Editing a nanobody against a Bacillus DUF3219 family protein

The starting design is a 126-residue nanobody that sits against a largely helical surface of its target, a DUF3219 family protein from Bacillus.

Target sequence: MALHDTDKIDLVSTDNNNEDIVYLTIFDALDWEDEGEHTLLLQDKINTYLTFIENGEIYDTVPELIGKAKFVIRVIAKHELNEYGTQFYHLVRDQLHGAGYGLQFNQRTPNNN

Starting nanobody: EVQLQASGGGLVQAGGSLRLSCAASGRTSSLFAMAWFRQAPGKEREFVTAIDLIGGSTSYTDSVKGRFTISRDNAKNTVYLEMNSLKPEDTAVYYCATQLVIRGRRLSDEGGYDYWGQGTQVTVSS

Nothing here comes from an assay: every structure and every effect on binding is a model's prediction. Numbering runs sequentially along each chain, not by an antibody scheme, and all edits are to the nanobody.

In the nanobody's CDR3 loop, Val101 and Ile102 cover a hydrophobic patch and make backbone hydrogen bonds with target Gln95. Arg103 and Gly104 of that loop make backbone hydrogen bonds with target Asn47. Phe32 of CDR1 and Ile54 of CDR2 both rest against target Phe88. This design is the first current lead.

1. Problem: What does Ile54Tyr do in CDR2? Solution: Predicted affinity falls sharply. Isoleucine fits against target Tyr84, Gln87, Phe88 and Leu91, whereas the tyrosine variant cannot be placed reliably. The larger ring may not fit there.

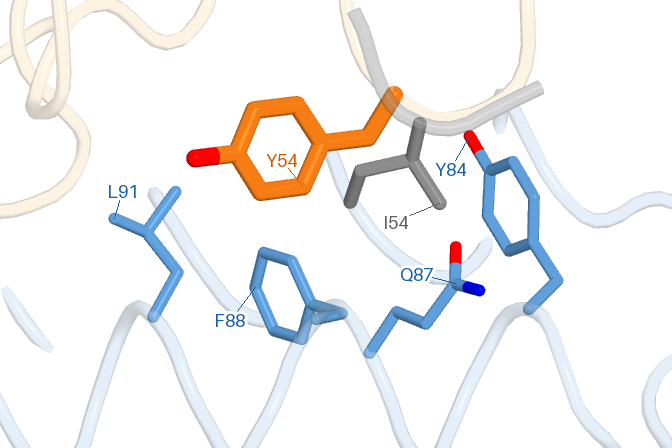
Ile54Tyr beside target Tyr84, Gln87, Phe88 and Leu91, with the old side chain gray, the new one orange and target residues blue. These views use one predicted model apiece and draw its polar contacts as dashes; a bond that most other predictions lack is treated as absent in the text.

2. Problem: How do Leu100Ile and Ile102Val fare in CDR3? Solution: The pair is predicted to bind far worse. Both original residues lie against target Gln95, and Ile102 also reaches target Leu50 and Leu96. The variant has no trustworthy pose. Altered branching or shorter reach could spoil the packing, but the edits cannot be separated.

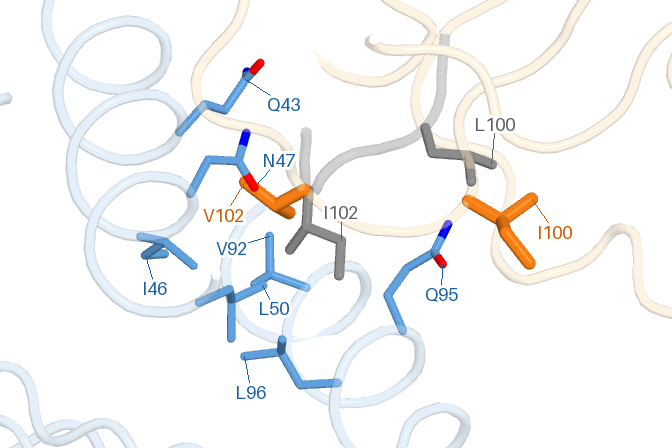
Leu100Ile and Ile102Val, with target residues including Leu50, Gln95 and Leu96.

3. Problem: What follows from Ser30Asp with Asp52Phe? Solution: Computed binding goes down steeply. Ser30 normally touches target Gln95 and Asp52 hydrogen-bonds to target Tyr84; the variant's placement is uncertain. A phenylalanine side chain cannot make that bond, though the new charge at position 30 may also matter.

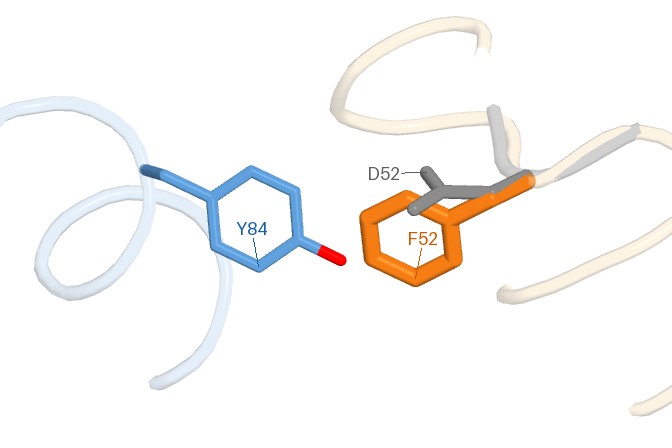
Asp52Phe near target Tyr84, with the variant laid onto the earlier design's pose.

4. Problem: What about Ser30Asn alone in CDR1? Solution: Predicted affinity rises greatly, and this becomes the current lead. Simple packing against target Gln95 gives way to a backbone hydrogen bond with it. Elsewhere, Phe32 gains contact with target Leu91, while Ile102 loses target Leu50. Asparagine may help CDR1 settle more favorably against the helix.

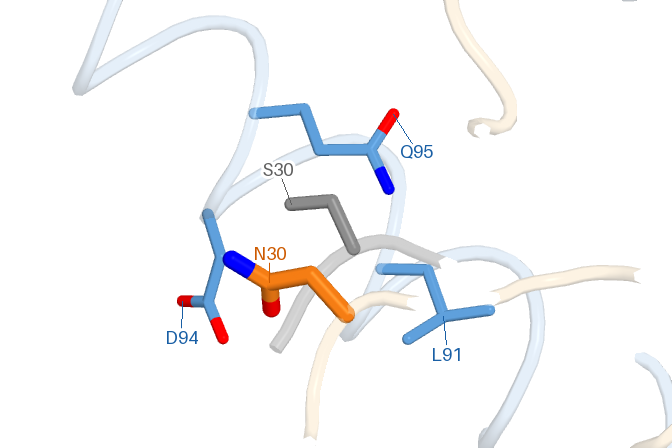
Ser30Asn beside target Leu91, Asp94 and Gln95.

5. Problem: What do Ser29Asp and Gly111Lys do together? Solution: The pair is superior by the score and joins Ser30Asn in the current lead. Position 29 only grazes target Leu91 before and after, and position 111 has no lasting target contact in either form. However, nanobody Arg27 gains a salt bridge with target Asp94. The benefit may be indirect, and neither edit can take sole credit.

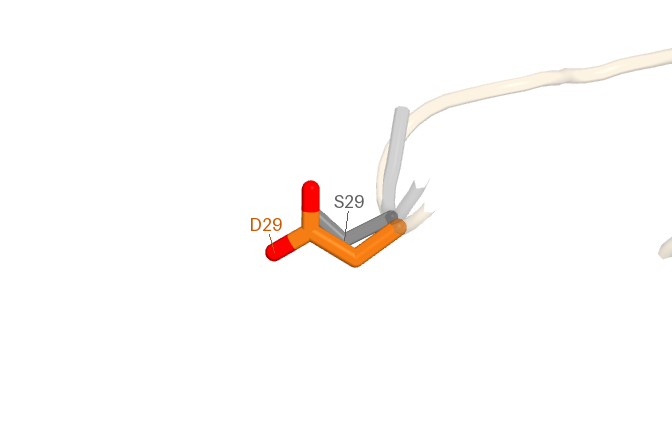
Ser29Asp, with no target residue near enough to draw.

6. Problem: How does Leu31Pro fare in CDR1? Solution: It is predicted to bind much worse. Leucine only brushes target Leu91, yet the proline variant finds no dependable pose. Proline restricts the backbone and may distort the loop.

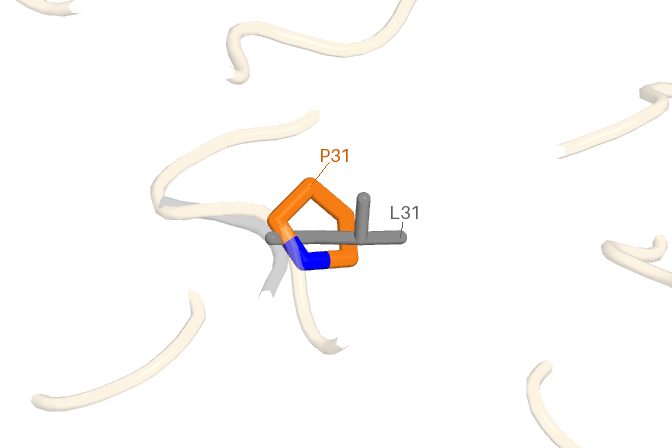
Leu31Pro laid onto the earlier design's pose, with no target residue near enough to draw.

7. Problem: What does Leu31Gly do at the same position? Solution: Computed binding goes down heavily. Glycine skims target Leu91 and Gln95. Phe32 gains packing with target Thr39, and Leu100 and Val101 gain backbone hydrogen bonds with target Gln43 and Asn47, respectively. These contacts do not explain the loss. Taken with the proline result, it suggests that leucine supports the loop's shape.

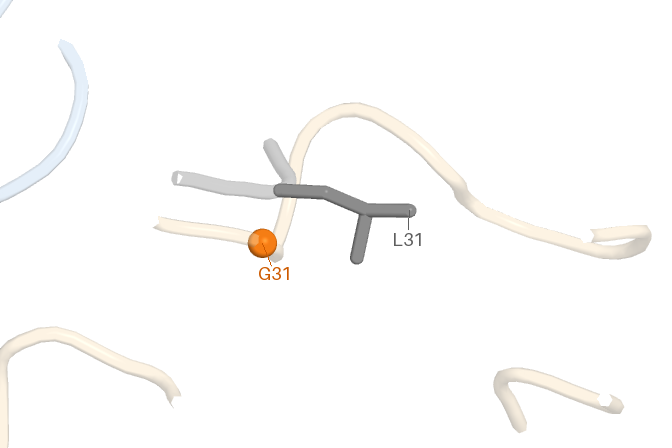
Leu31Gly, with no target residue within drawing range.

8. Problem: What comes of Leu100Tyr with Arg105Gly? Solution: The pair is inferior by the score. Tyrosine keeps leucine's contact with target Gln95, and position 105 stays at the fringe of target Leu40 and Gln43. Asn30 gains packing with target Leu91, but Arg27 loses its salt bridge to target Asp94. That loss may contribute, whichever edit causes it.

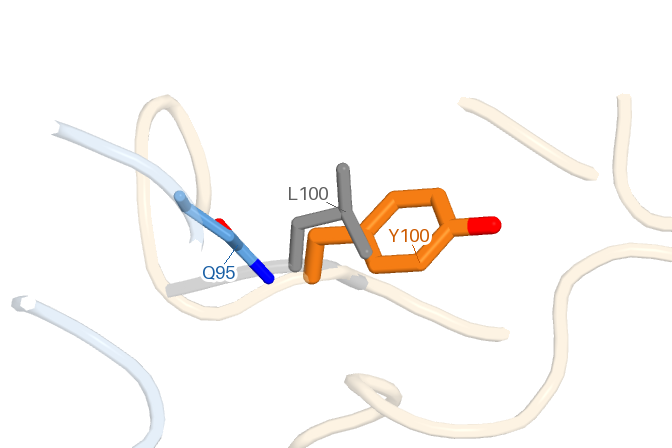
Leu100Tyr beside target Gln95.

9. Problem: How do Leu31Trp and Ile102Gln affect the design? Solution: Predicted affinity falls a long way, and no reliable pose emerges. Leu31 hardly meets the target, whereas Ile102 lies against target Gln95 and Leu96. Polar glutamine may suit that partly greasy spot poorly, or bulky tryptophan may disturb CDR1.

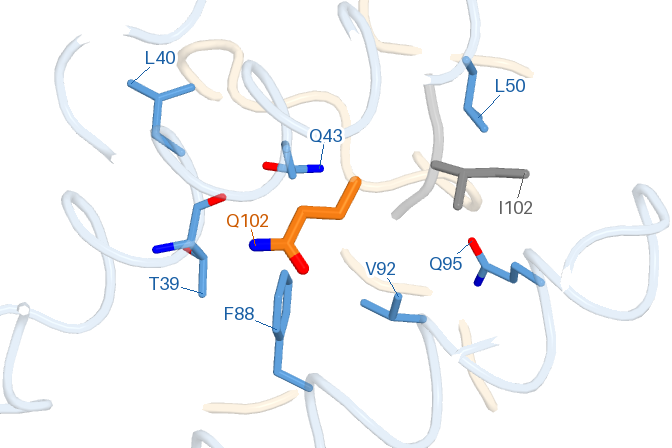
Ile102Gln laid onto the earlier design's pose, with target residues including Leu50, Val92 and Gln95.

10. Problem: What happens with Phe32Met and Arg105Ser? Solution: The variant is far inferior by the score, and its placement is unresolved. Phe32 nestles against target Gln43, Phe88 and Leu91, while Arg105 only brushes target Leu40 and Gln43. Losing the aromatic ring is a plausible cause, though this step does not isolate it.

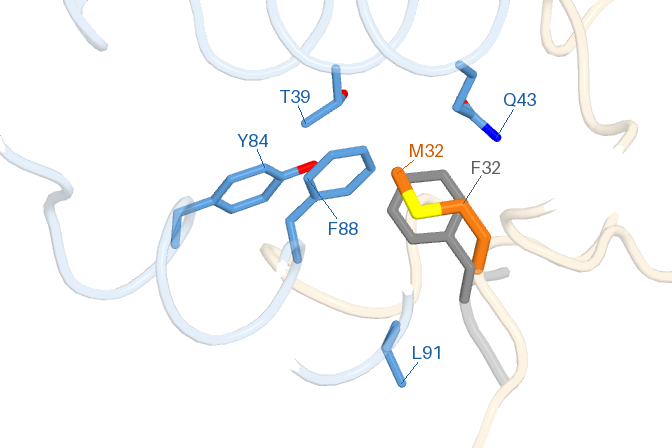
Phe32Met, with target residues including Gln43, Phe88 and Leu91.

11. Problem: What is the effect of Arg27Asn with Ile102Val? Solution: Computed binding goes down sharply, leaving no credible pose. Asparagine lacks the charge for Arg27's salt bridge with target Asp94, and valine offers less bulk than isoleucine against target Gln95 and Leu96. Either change could be responsible.

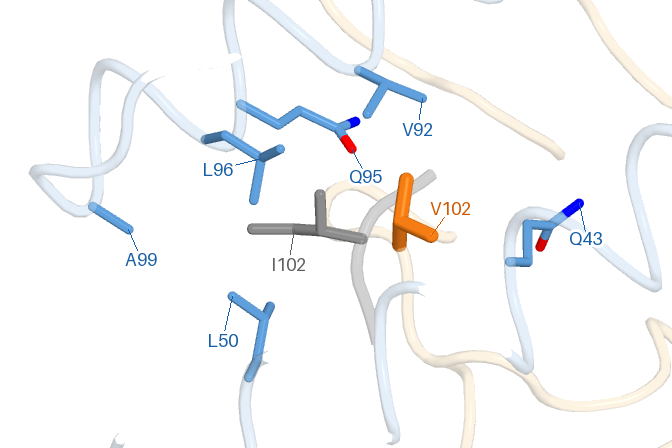
Ile102Val, with target residues including Val92, Gln95 and Leu96.

12. Problem: How do Ile102Asn and Arg103Leu fare? Solution: They are predicted to bind far worse. The edits remove a hydrophobic side chain beside target Leu96 and the positive charge that pairs with target Glu54. Both losses may matter, but the variant's pose is too uncertain to show new contacts.

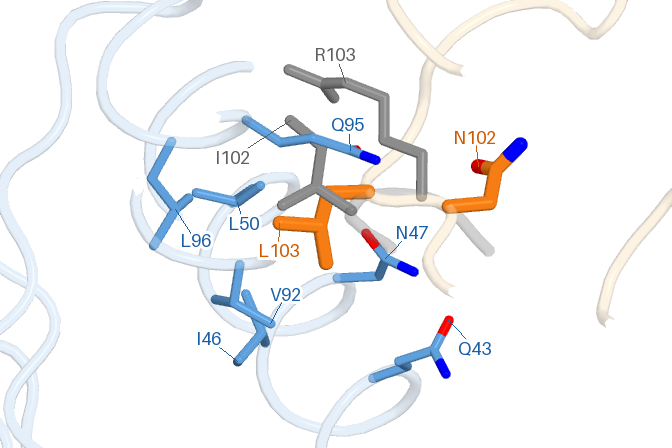
Ile102Asn and Arg103Leu, with target residues including Asn47, Gln95 and Leu96.

13. Problem: What does Phe32Gly do on its own? Solution: Predicted affinity falls steeply, and the nanobody cannot be placed with confidence. Glycine has no side chain to lay against target Gln43, Phe88 and Leu91, which suggests that the ring is an anchor.

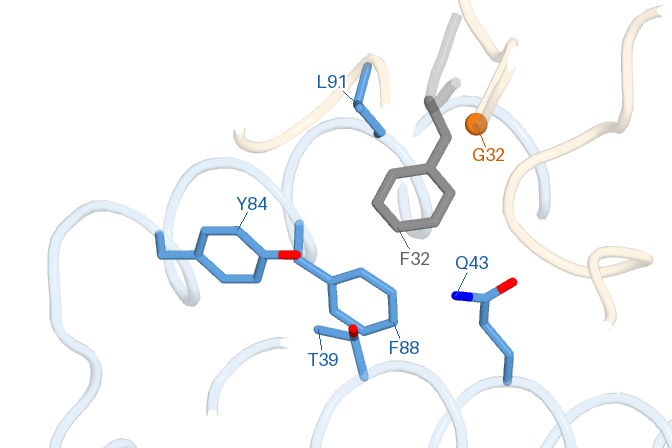
Phe32Gly, with target residues including Gln43, Phe88 and Leu91.

14. Problem: What follows from Gly104Lys in CDR3? Solution: It is much inferior by the score. Glycine's backbone hydrogen bond with target Asn47 dwindles to a faint touch. CDR1 also loses Arg27's salt bridge, Asn30's hydrogen bond and Phe32's contact with target Leu91. A side chain here may shift the whole nanobody.

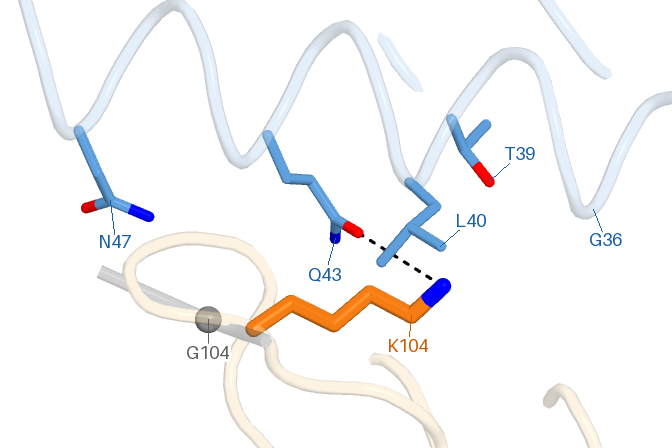
Gly104Lys, with target residues including Leu40, Gln43 and Asn47.

15. Problem: What about Gly104His? Solution: It is predicted to bind much worse. Histidine packs against and hydrogen-bonds to target Gln43, and Ile102 gains target Val92. Yet the bond to target Asn47 and the same CDR1 contacts disappear, while nanobody Asp29 nears the like-charged target Asp94. As with lysine, added bulk seems to unseat the interface.

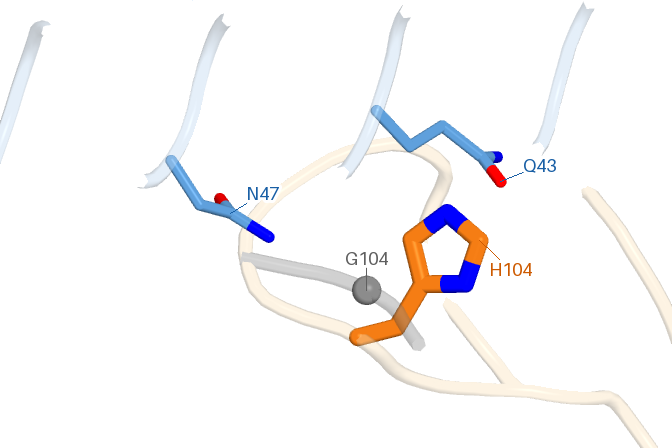
Gly104His beside target Gln43 and Asn47.

16. Problem: How does Phe32Leu fare? Solution: Computed binding goes down by a wide margin, with no dependable pose. Leucine is hydrophobic but lacks the flat ring that meets target Gln43, Phe88 and Leu91. Alongside the glycine and methionine variants, this suggests that size and aromatic shape both matter.

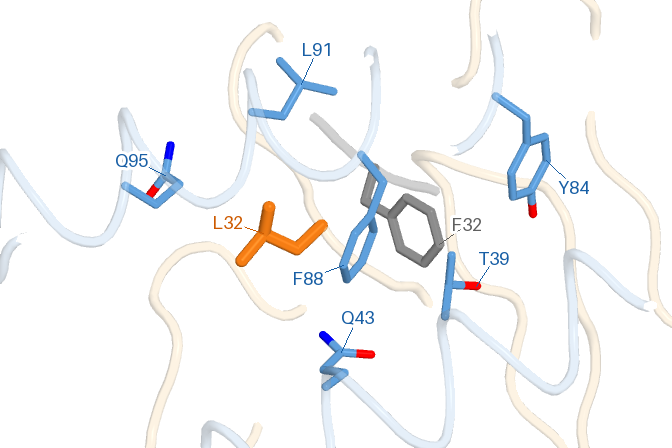
Phe32Leu, with target residues including Gln43, Phe88 and Leu91.

The best design overall is the lead from step 5, carrying Ser29Asp, Ser30Asn and Gly111Lys. It is predicted to bind far better than the start, with moderate confidence in its modelled interface.

Final nanobody: EVQLQASGGGLVQAGGSLRLSCAASGRTDNLFAMAWFRQAPGKEREFVTAIDLIGGSTSYTDSVKGRFTISRDNAKNTVYLEMNSLKPEDTAVYYCATQLVIRGRRLSDEKGYDYWGQGTQVTVSS

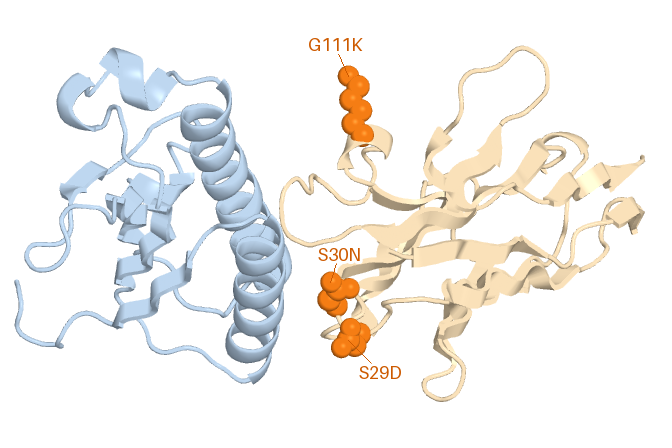
The final complex, with the target pale blue, the nanobody pale orange and the side chains from Ser29Asp, Ser30Asn and Gly111Lys as orange spheres.

What does this target want from a binder? The predictions favor closely fitted hydrophobic cover over target Phe88, Leu91, Val92 and Leu96, supplied by the nanobody's aromatic Phe32 and aliphatic Ile54, Val101 and Ile102. Around that core they favor polar links: Asn30 and the CDR3 backbone with target Gln95, and a small Gly104 with target Asn47. The best design also pairs Arg27 with target Asp94, Arg103 with target Glu54 and Asp52 with target Tyr84. Nanobody positions 27, 52, 102 and 103 are edited only in pairs, and Val101 never, so their individual needs are less certain.

The predictions disfavor trading away Phe32's ring, putting tyrosine at 54, adding bulk at 104, and replacing Leu31 with proline or glycine, even though it scarcely meets the target. They also caution against a shorter or polar residue at 102. Extra contacts alone do not ensure better predicted binding, and keeping CDR1 and CDR3 seated together appears to matter more.